Q: The target is a PAS domain-containing protein from Parvibaculum sp., with this sequence: MEPTDELIVEAKATKAQLVDLSELSDPVTQYMLRYWMDKKGDRRMPSPDDMNFADFARHSSRITLIGVEHDPQRFTVRLAGEEVIASLGFNPRGRDVLSFNEKLPGLGTLLQGFYAWLLSERRPAAVKGTQDMLDKSYKSYEAVYLPLSNDGERVDRFMDVTVTYLKTLNHRRQSAALRPIGPSVEN

The starting design is a 65-residue minibinder: MMTMDEFAKRLQELVDADPELAGAREFLLDFIRENPGFTPDDPSTLRFARQYLADLARERRKAAQ

Backbone model:
């Protein structure tokens, strides 16, 4: 089952899209995907124990670890790196994802659906997105979502890796003029 | 930059101060022994490491039951 474009957050001045894994362009997300592939070997997914923290600690500020519960289905933030916290505007540790609705209306419901889809896929997924800023700059980001399983069948964790860039709208506007989709109105 | 002994001591102090990490000491010492070059000098990375390794140790204990 594949999420529709409606599962991609399109809040005011914010856009996100599911992309092919081959479209990851940042060395950090590329490293983490290759690392995940190496650790799984011939299995569908590596276990949490297969992931040696010493091998990726230098990227820890960009990592969110999601715990998965089944029956009932629930997704909880086990921990989040400092850049993830800064990007969200609050520390999500210990929260289930639906509770994000209390901070950013609609986000928790979207994430609940997205993680449920990731859970059924049992394979990595990638997202690219942007968020416009008021000072003629914008954030662009990419993320990769890496499932982990103790038994090779049910997902127990997601390791999410998110990289964010701050760019200027003058650069963004030139890039947007080359895109088929027109730009949003600035706030 | 911390020495390996200083890093191990700081991790152990953090583990000892958190009741949820009870029983994680041997796992953390094994991690340090197996990764002698792992000496983060950034406080936020050290906090993340403590939380990540403690979470992993808890899940290993649950899986062993």
């Amino acid at each position: 089952m594949e999420p529709t474009d409606e599962l991609i957050v399109e809040a005011k001045a914010t856009k996100a899209q599911l992309v092919d894994l081959s479209e990851l362009s940042d060395p950090v997300t590329q490293y983490m995907l290759r690392y995940w592939m190496d650790k799984k070997g011939d299995r569908r997914m590596p276990s949490p124990d297969d992931m040696n923290f010493a091998d990726f600690a230098r990227h820890s500020s960009r990592i969110t670890l999601i715990g998965v519960e089944h029956d009932p289905q629930r997704f909880t933030v086990r921990l989040a790196g400092e850049e993830v916290i800064a990007s969200l505007g609050f520390n999500p540790r210990g929260r289930d994802v639906l509770s994000f609705n209390e901070k950013l209306p609609g986000l928790g419901t979207l994430l609940q659906g997205f993680y449920a889809w990731l859970l059924s896929e049992r394979r990595p997924a990638a997202v690219k997105g942007t968020q416009d800023m008021l000072d003629k700059s914008y954030k662009s980001y990419e993320a990769v979502y890496l499932p982990l399983s103790n038994d090779g069948e049910r997902v127990d964790r997601f390791m999410d890796v998110t990289v964010t860039y701050l760019k200027t709208l003058n650069h963004r506007r030139q890039s947007a003029a080359l895109r088929p989709i027109g730009p949003s109105v600035e706030n | 930059m911390m020495t390996m002994d200083e890093f191990a001591k700081r991790l152990q102090e953090l583990v000892d101060a958190d009741p949820e990490l009870a029983g994680a000491r041997e796992f953390l010492l094994d991690f340090i022994r197996e990764n002698p070059g792992f000496t983060p000098d950034d406080p936020s990375t050290l906090r993340f490491a403590r939380q990540y390794l403690a979470d992993l140790a808890r899940e290993r204990r649950k899986a062993a039951q």

How does it sit?

A: All structures and binding effects here are computed, not measured. Helix 3 supplies most of the interface. Its Phe48 and Tyr52 rest on a hydrophobic patch around target Phe53 and Leu79. Nearby, binder Asp55 and Glu59 form salt bridges with target Arg78 and Arg157, binder Arg47 with target Glu82, and binder Arg60 with target Asp49. Outside that helix, binder Phe31, Asn35 and Phe38 gather around target Ala54.

Q: What do F48Q, D55Y and R60H do in trial 1?

A: The variant is predicted to bind far worse. Binder Phe48 loses the ring that lies against target Phe53, Ile63 and Leu79, while the other mutations remove charges used in salt bridges. No reliable pose emerges, and any of these losses could matter.

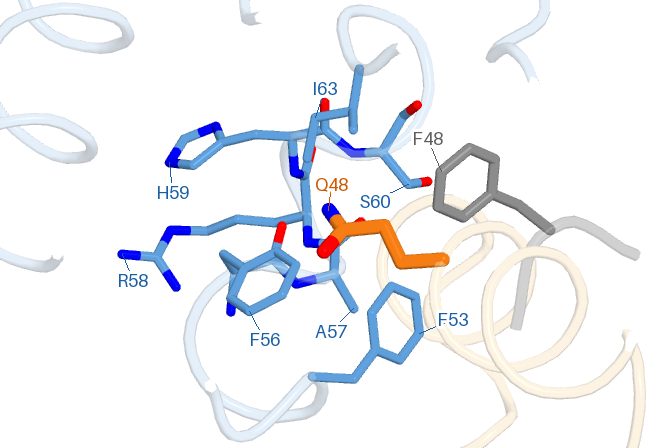
F48Q is overlaid near target Phe53 and Ile63, with the old side chain gray, the new one orange and target residues blue. Each close-up shows one of several predicted models, with close polar atoms joined by dashes; the discussion ignores those that don't recur across predictions.

Q: And trial 2, with F48E, Y52A and L53Y?

A: It ranks far lower, with no dependable placement. Glutamate brings charge to the hydrophobic patch, and alanine cannot reach across target Phe56, Leu65 and Met159 as tyrosine does. Both seem likelier causes than replacing binder Leu53, which only grazes the target.

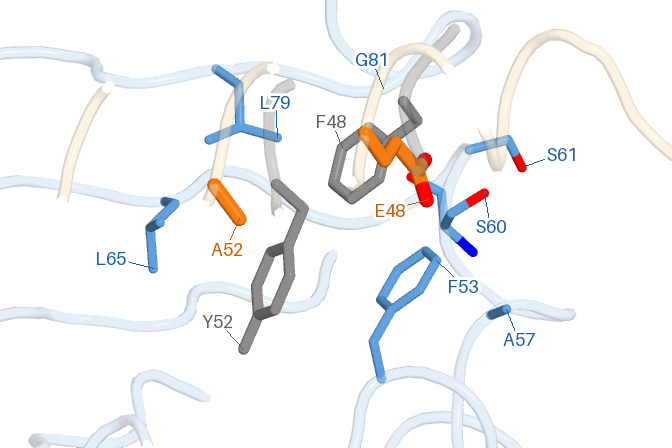
F48E and Y52A are overlaid near target Phe53, Leu65 and Leu79.

Q: How does trial 3 fare with Y52E, D55Y and E59W?

A: Predicted affinity is far lower, and the pose is uncertain. The chemistry looks reversed: an acid replaces a ring on the hydrophobic patch, while rings replace the acids facing target Arg78 and Arg157.

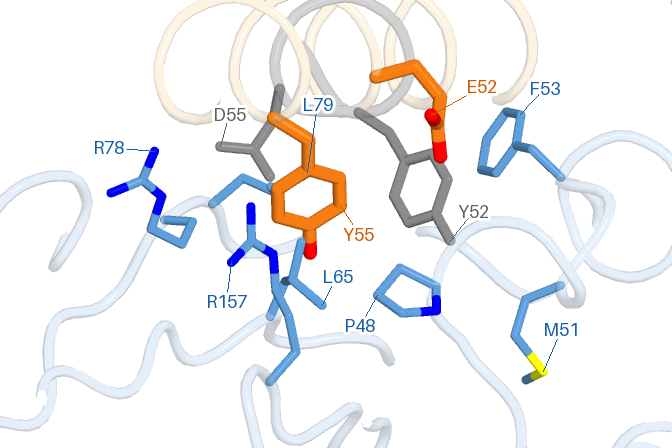
Y52E and D55Y are overlaid near target Phe53, Arg78 and Arg157.

Q: What about P19G, A49I and Y52F in trial 4?

A: They are computed to be strongly unfavorable. Isoleucine may crowd target Phe53 where binder Ala49 fits, glycine may loosen a binder loop, and phenylalanine keeps the ring but drops the hydroxyl. Without a trustworthy pose, the cause stays open.

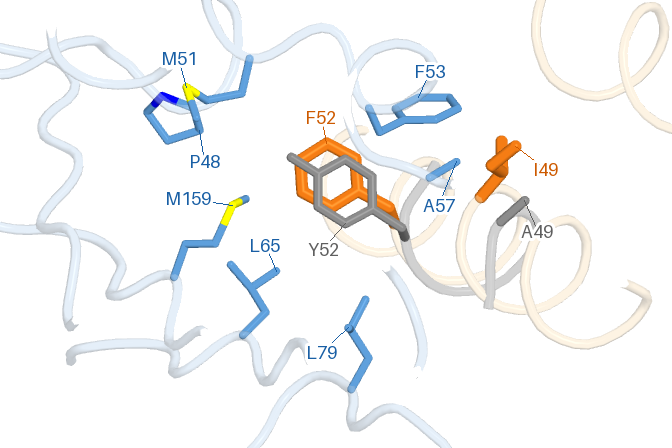
Y52F and A49I appear with target Phe53, Leu65 and Met159.

Q: Trial 5 combines A49S, Y52V and R60Y. What happens?

A: The design ranks far lower and cannot be placed reliably. Valine is probably too short to replace binder Tyr52, serine adds polarity beside target Phe53, and R60Y removes the charge paired with target Asp49.

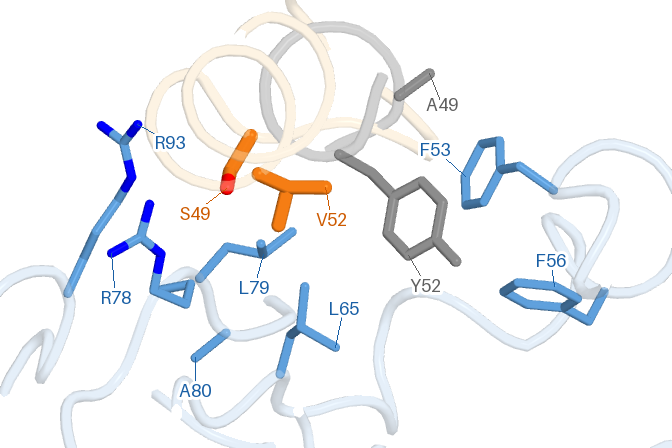
Y52V and A49S are overlaid near target Phe53, Phe56 and Leu79.

Q: And E13A, V15I and E26R in trial 6?

A: This variant is predicted to bind worse, and its pose is unresolved. None of the replaced residues touches the target consistently, so the contacts offer no explanation.

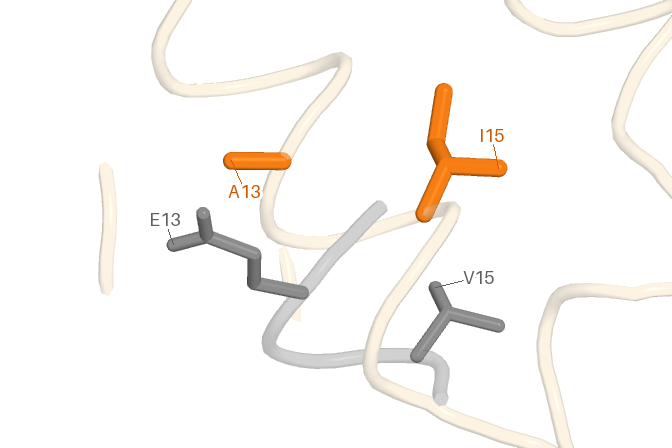
E13A and V15I are shown with no target residue close enough to draw.

Q: What comes of F31I, R58K and E59S in trial 7?

A: Predicted affinity is lower, and the binder sits differently. Its Ile31 keeps contact with target Phe53 but not Ala54. Binder Lys58 avoids the like-charge encounter with target Arg78, but Ser59 loses the salt bridges to target Arg78 and Arg157, which may outweigh that relief.

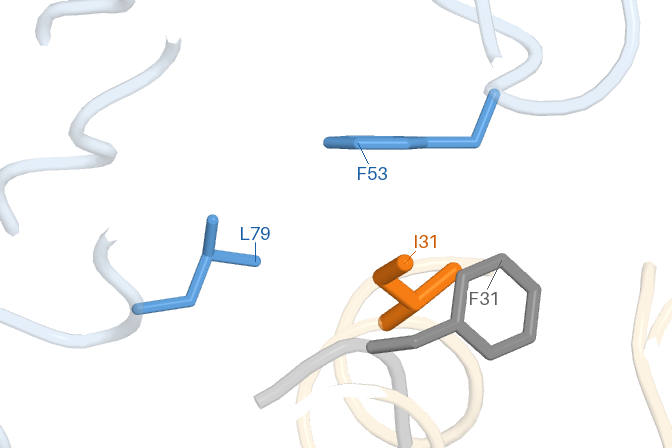
F31I is shown in the new pose with target Phe53 and Leu79.

Q: How about trial 8, with F38Y, Q51E and Y52I?

A: It is predicted to bind far worse, with no clear pose. Isoleucine is hydrophobic but may not fill the space of the flat Tyr52 ring. The binder also gains a hydroxyl where Phe38 meets target Phe53, and a charge where Gln51 meets target Leu79 and Arg93, so the blame may be shared.

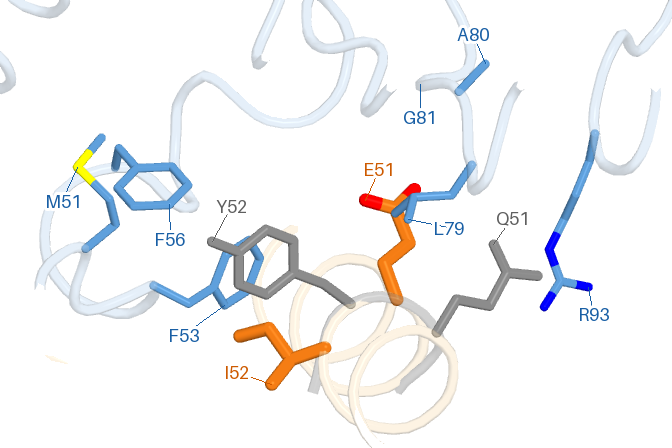
Y52I and Q51E are overlaid near target Phe53, Leu79 and Arg93.

Q: What do N35Y, R47Y and Y52Q give in trial 9?

A: The combination is computed to be strongly unfavorable. It replaces the binder's hydrogen-bond partner for target Asn52, its salt-bridge partner for target Glu82 and a central ring. The new contacts are uncertain, but polar and hydrophobic interactions plausibly both suffer.

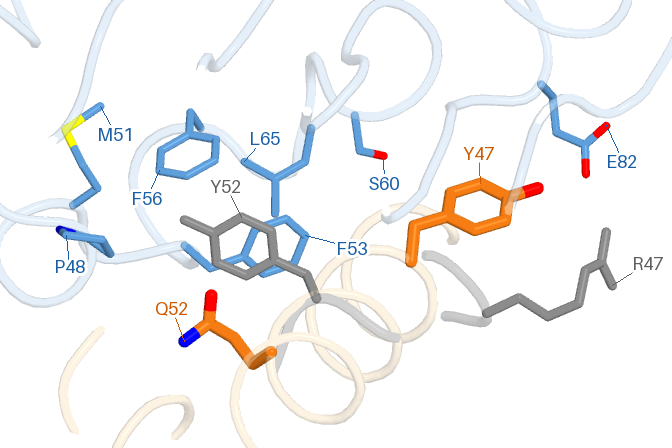
Y52Q and R47Y are overlaid near target Phe53, Phe56 and Glu82.

Q: And trial 10, with F31H, N35I and Q51G?

A: It ranks lower and adopts another pose. Binder His31 hydrogen-bonds to target Ser137, and the backbone of binder Gly51 to target Tyr138, while Ile35 finds no lasting partner. These bonds apparently do not repay the contacts those positions lose with target Asn52, Phe53, Ala54, Leu79 and Arg93.

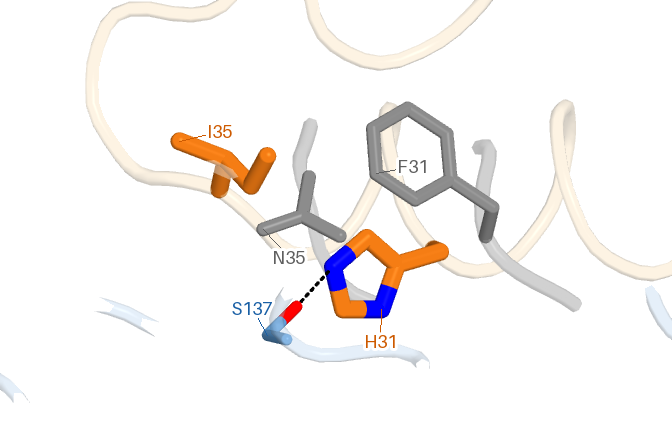
F31H and N35I are shown in the new pose with target Ser137.

Q: Trial 11 brings F38M, T45Q and L56R. How does it compare?

A: Predicted affinity is lower. Binder Arg56 gains a salt bridge to target Asp49, but Met38 keeps only target Ala57, and binder position 45 still just brushes the surface. Binder Asn35 also loses its hydrogen bond, and Tyr52 its contact with target Leu65 and Met159. Those losses probably outweigh the new bridge.

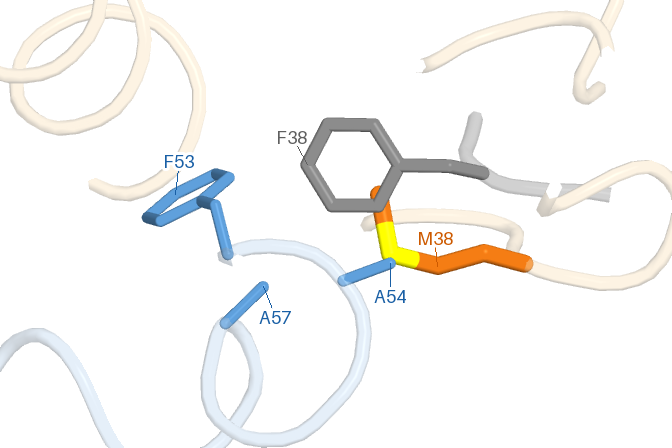
F38M appears with target Phe53, Ala54 and Ala57.

Q: What about F48K, L56Y and R58Y in trial 12?

A: The variant ranks far lower and has no reliable placement. Lysine puts charge where binder Phe48 meets hydrophobic surface, echoing the other polar replacements there, although the added tyrosines could contribute.

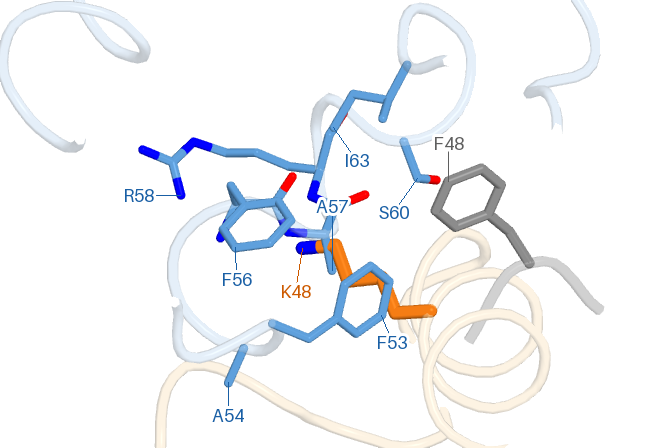
F48K is overlaid near target Phe53, Ser60 and Ile63.

Q: And R47Y, D55A and L56F in trial 13?

A: Predicted affinity is far lower, with the pose in doubt. The binder gives up side chains that bridge to target Glu82, Arg78 and Arg157, and adds bulk by target Pro48. Its Phe48 and Tyr52 remain, suggesting that those rings alone are not enough.

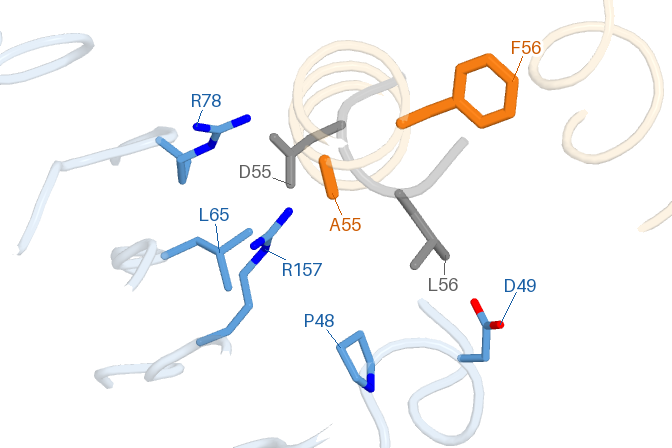
D55A and L56F are overlaid near target Pro48, Arg78 and Arg157.

Q: What do E13A, E26R and A63R do in trial 14?

A: This design is predicted to bind better and replaces the start as the incumbent, carrying all three mutations forward. Binder Ala63 has no regular partner, whereas the longer, charged Arg63 forms a salt bridge with target Asp49 and a hydrogen bond with target Asn150. Binder positions 13 and 26 stay off the interface, and their mutations also occur in the lower-ranked trial 6. A63R is thus the likeliest contributor, though it is never tested alone.

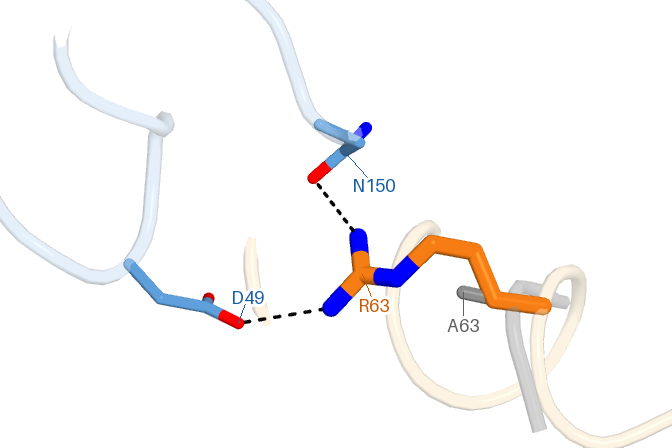
A63R appears with target Asp49 and Asn150.

Q: Trial 15 adds V15I, E20P and P43K to that incumbent. What follows?

A: It ranks far higher and becomes the incumbent, with all three retained. None of the new side chains steadily touches the target, and E20P removes a salt bridge that the previous incumbent makes with target Arg93. The gains lie in helix 1, where binder Ala8 meets target Phe53 and Ala54, and binder Leu11 also meets Phe53. Meanwhile, binder Asn35 leaves target Asn52 and Ala54, and binder Phe38 leaves target Phe53. Proline may stiffen its loop and help position helix 1, but no single mutation can be credited.

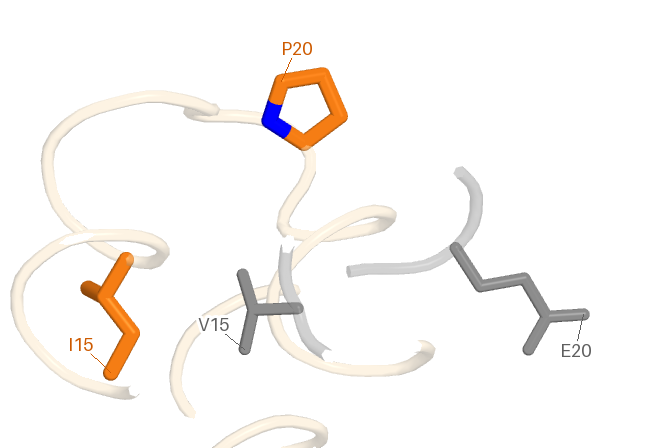
E20P and V15I are shown in the new pose, with no target residue close enough to draw.

Q: How do A8Y, Q12N and L56R fare in trial 16?

A: Against the new incumbent, they are computed to be strongly unfavorable. Tyrosine loses the contacts of binder Ala8, perhaps because it is too large. The shorter asparagine loses Gln12's contact with target Asn52 and its hydrogen bond to the backbone of target Phe53, and binder Leu11 disengages too. Binder Arg56 again bridges to target Asp49, and binder Phe31, Phe38 and Phe48 gain contacts, apparently without making up for helix 1.

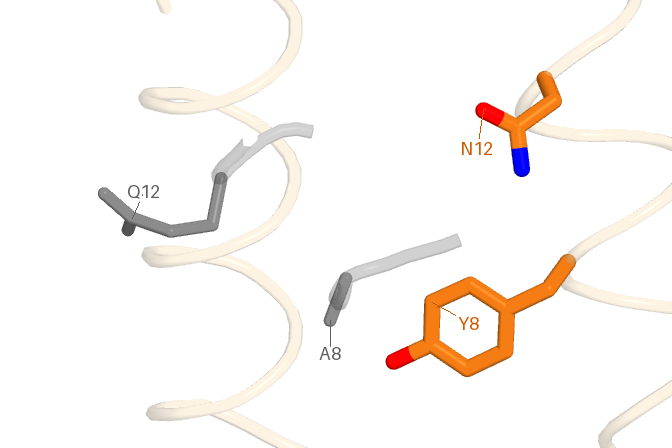
Q12N and A8Y are shown in the new pose, with no target residue close enough to draw.

Q: And P20S, E34D and R58Y in trial 17?

A: The variant is predicted to bind far worse than the incumbent. Binder Tyr58 lies against target Arg78, replacing a like-charge pairing, and binder Phe31 and Arg47 gain contacts. Positions 20 and 34 remain off the interface, yet binder Ala8 and Leu11 lose their hold on target Phe53. That fits a role for Pro20 in positioning helix 1, without proving it.

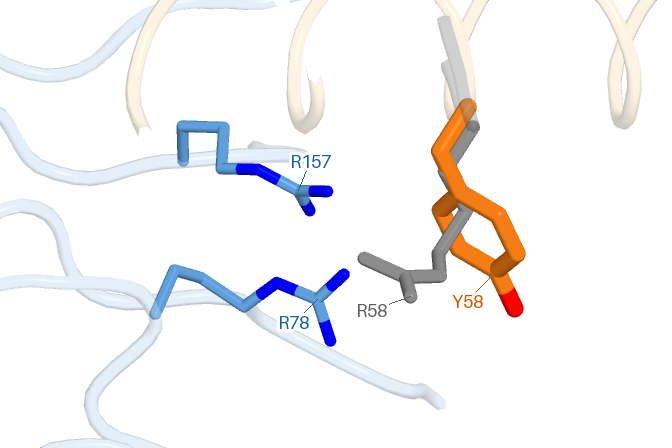
R58Y appears with target Arg78 and Arg157.

Q: Which design is best overall?

A: The one from trial 15, which ranks far higher than the start and has a confidently predicted interface. It carries E13A, V15I, E20P, E26R, P43K and A63R: MMTMDEFAKRLQALIDADPPLAGARRFLLDFIRENPGFTPDDKSTLRFARQYLADLARERRKRAQ

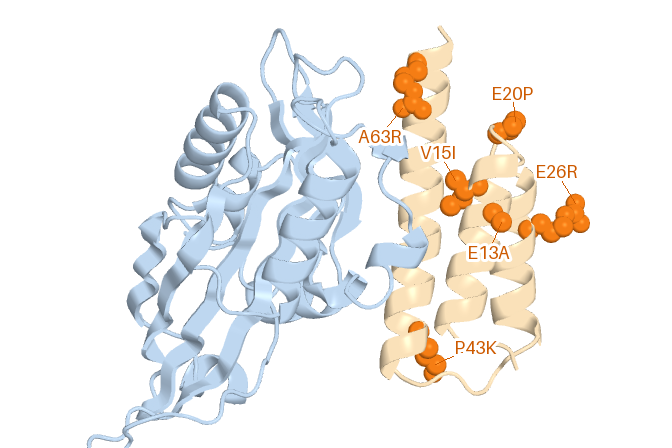
The final complex shows the target in pale blue, the binder in pale orange and the mutated side chains as orange spheres.

Q: What does this target want from a binder?

A: The predictions favor an aromatic center surrounded by matched charges, although every trial changes several residues, so individual roles are inferred. Binder Phe48 and Tyr52 cover the patch around target Phe53, with small Ala49 alongside. Acids at binder positions 55 and 59 meet the target's Arg78 and Arg157 region. Arginine at binder position 47 suits target Glu82, and arginines at 60 and 63 suit target Asp49.

They also favor helix 1 closing against target Phe53, with a small residue at binder position 8, a hydrophobic one at 11 and glutamine at 12, possibly supported by proline at 20. They argue against polar replacements at 48, replacing Tyr52, adding bulk at 8, or stripping the salt bridges along helix 3. A new peripheral contact appears to be a poor trade when packing on the hydrophobic patch is lost.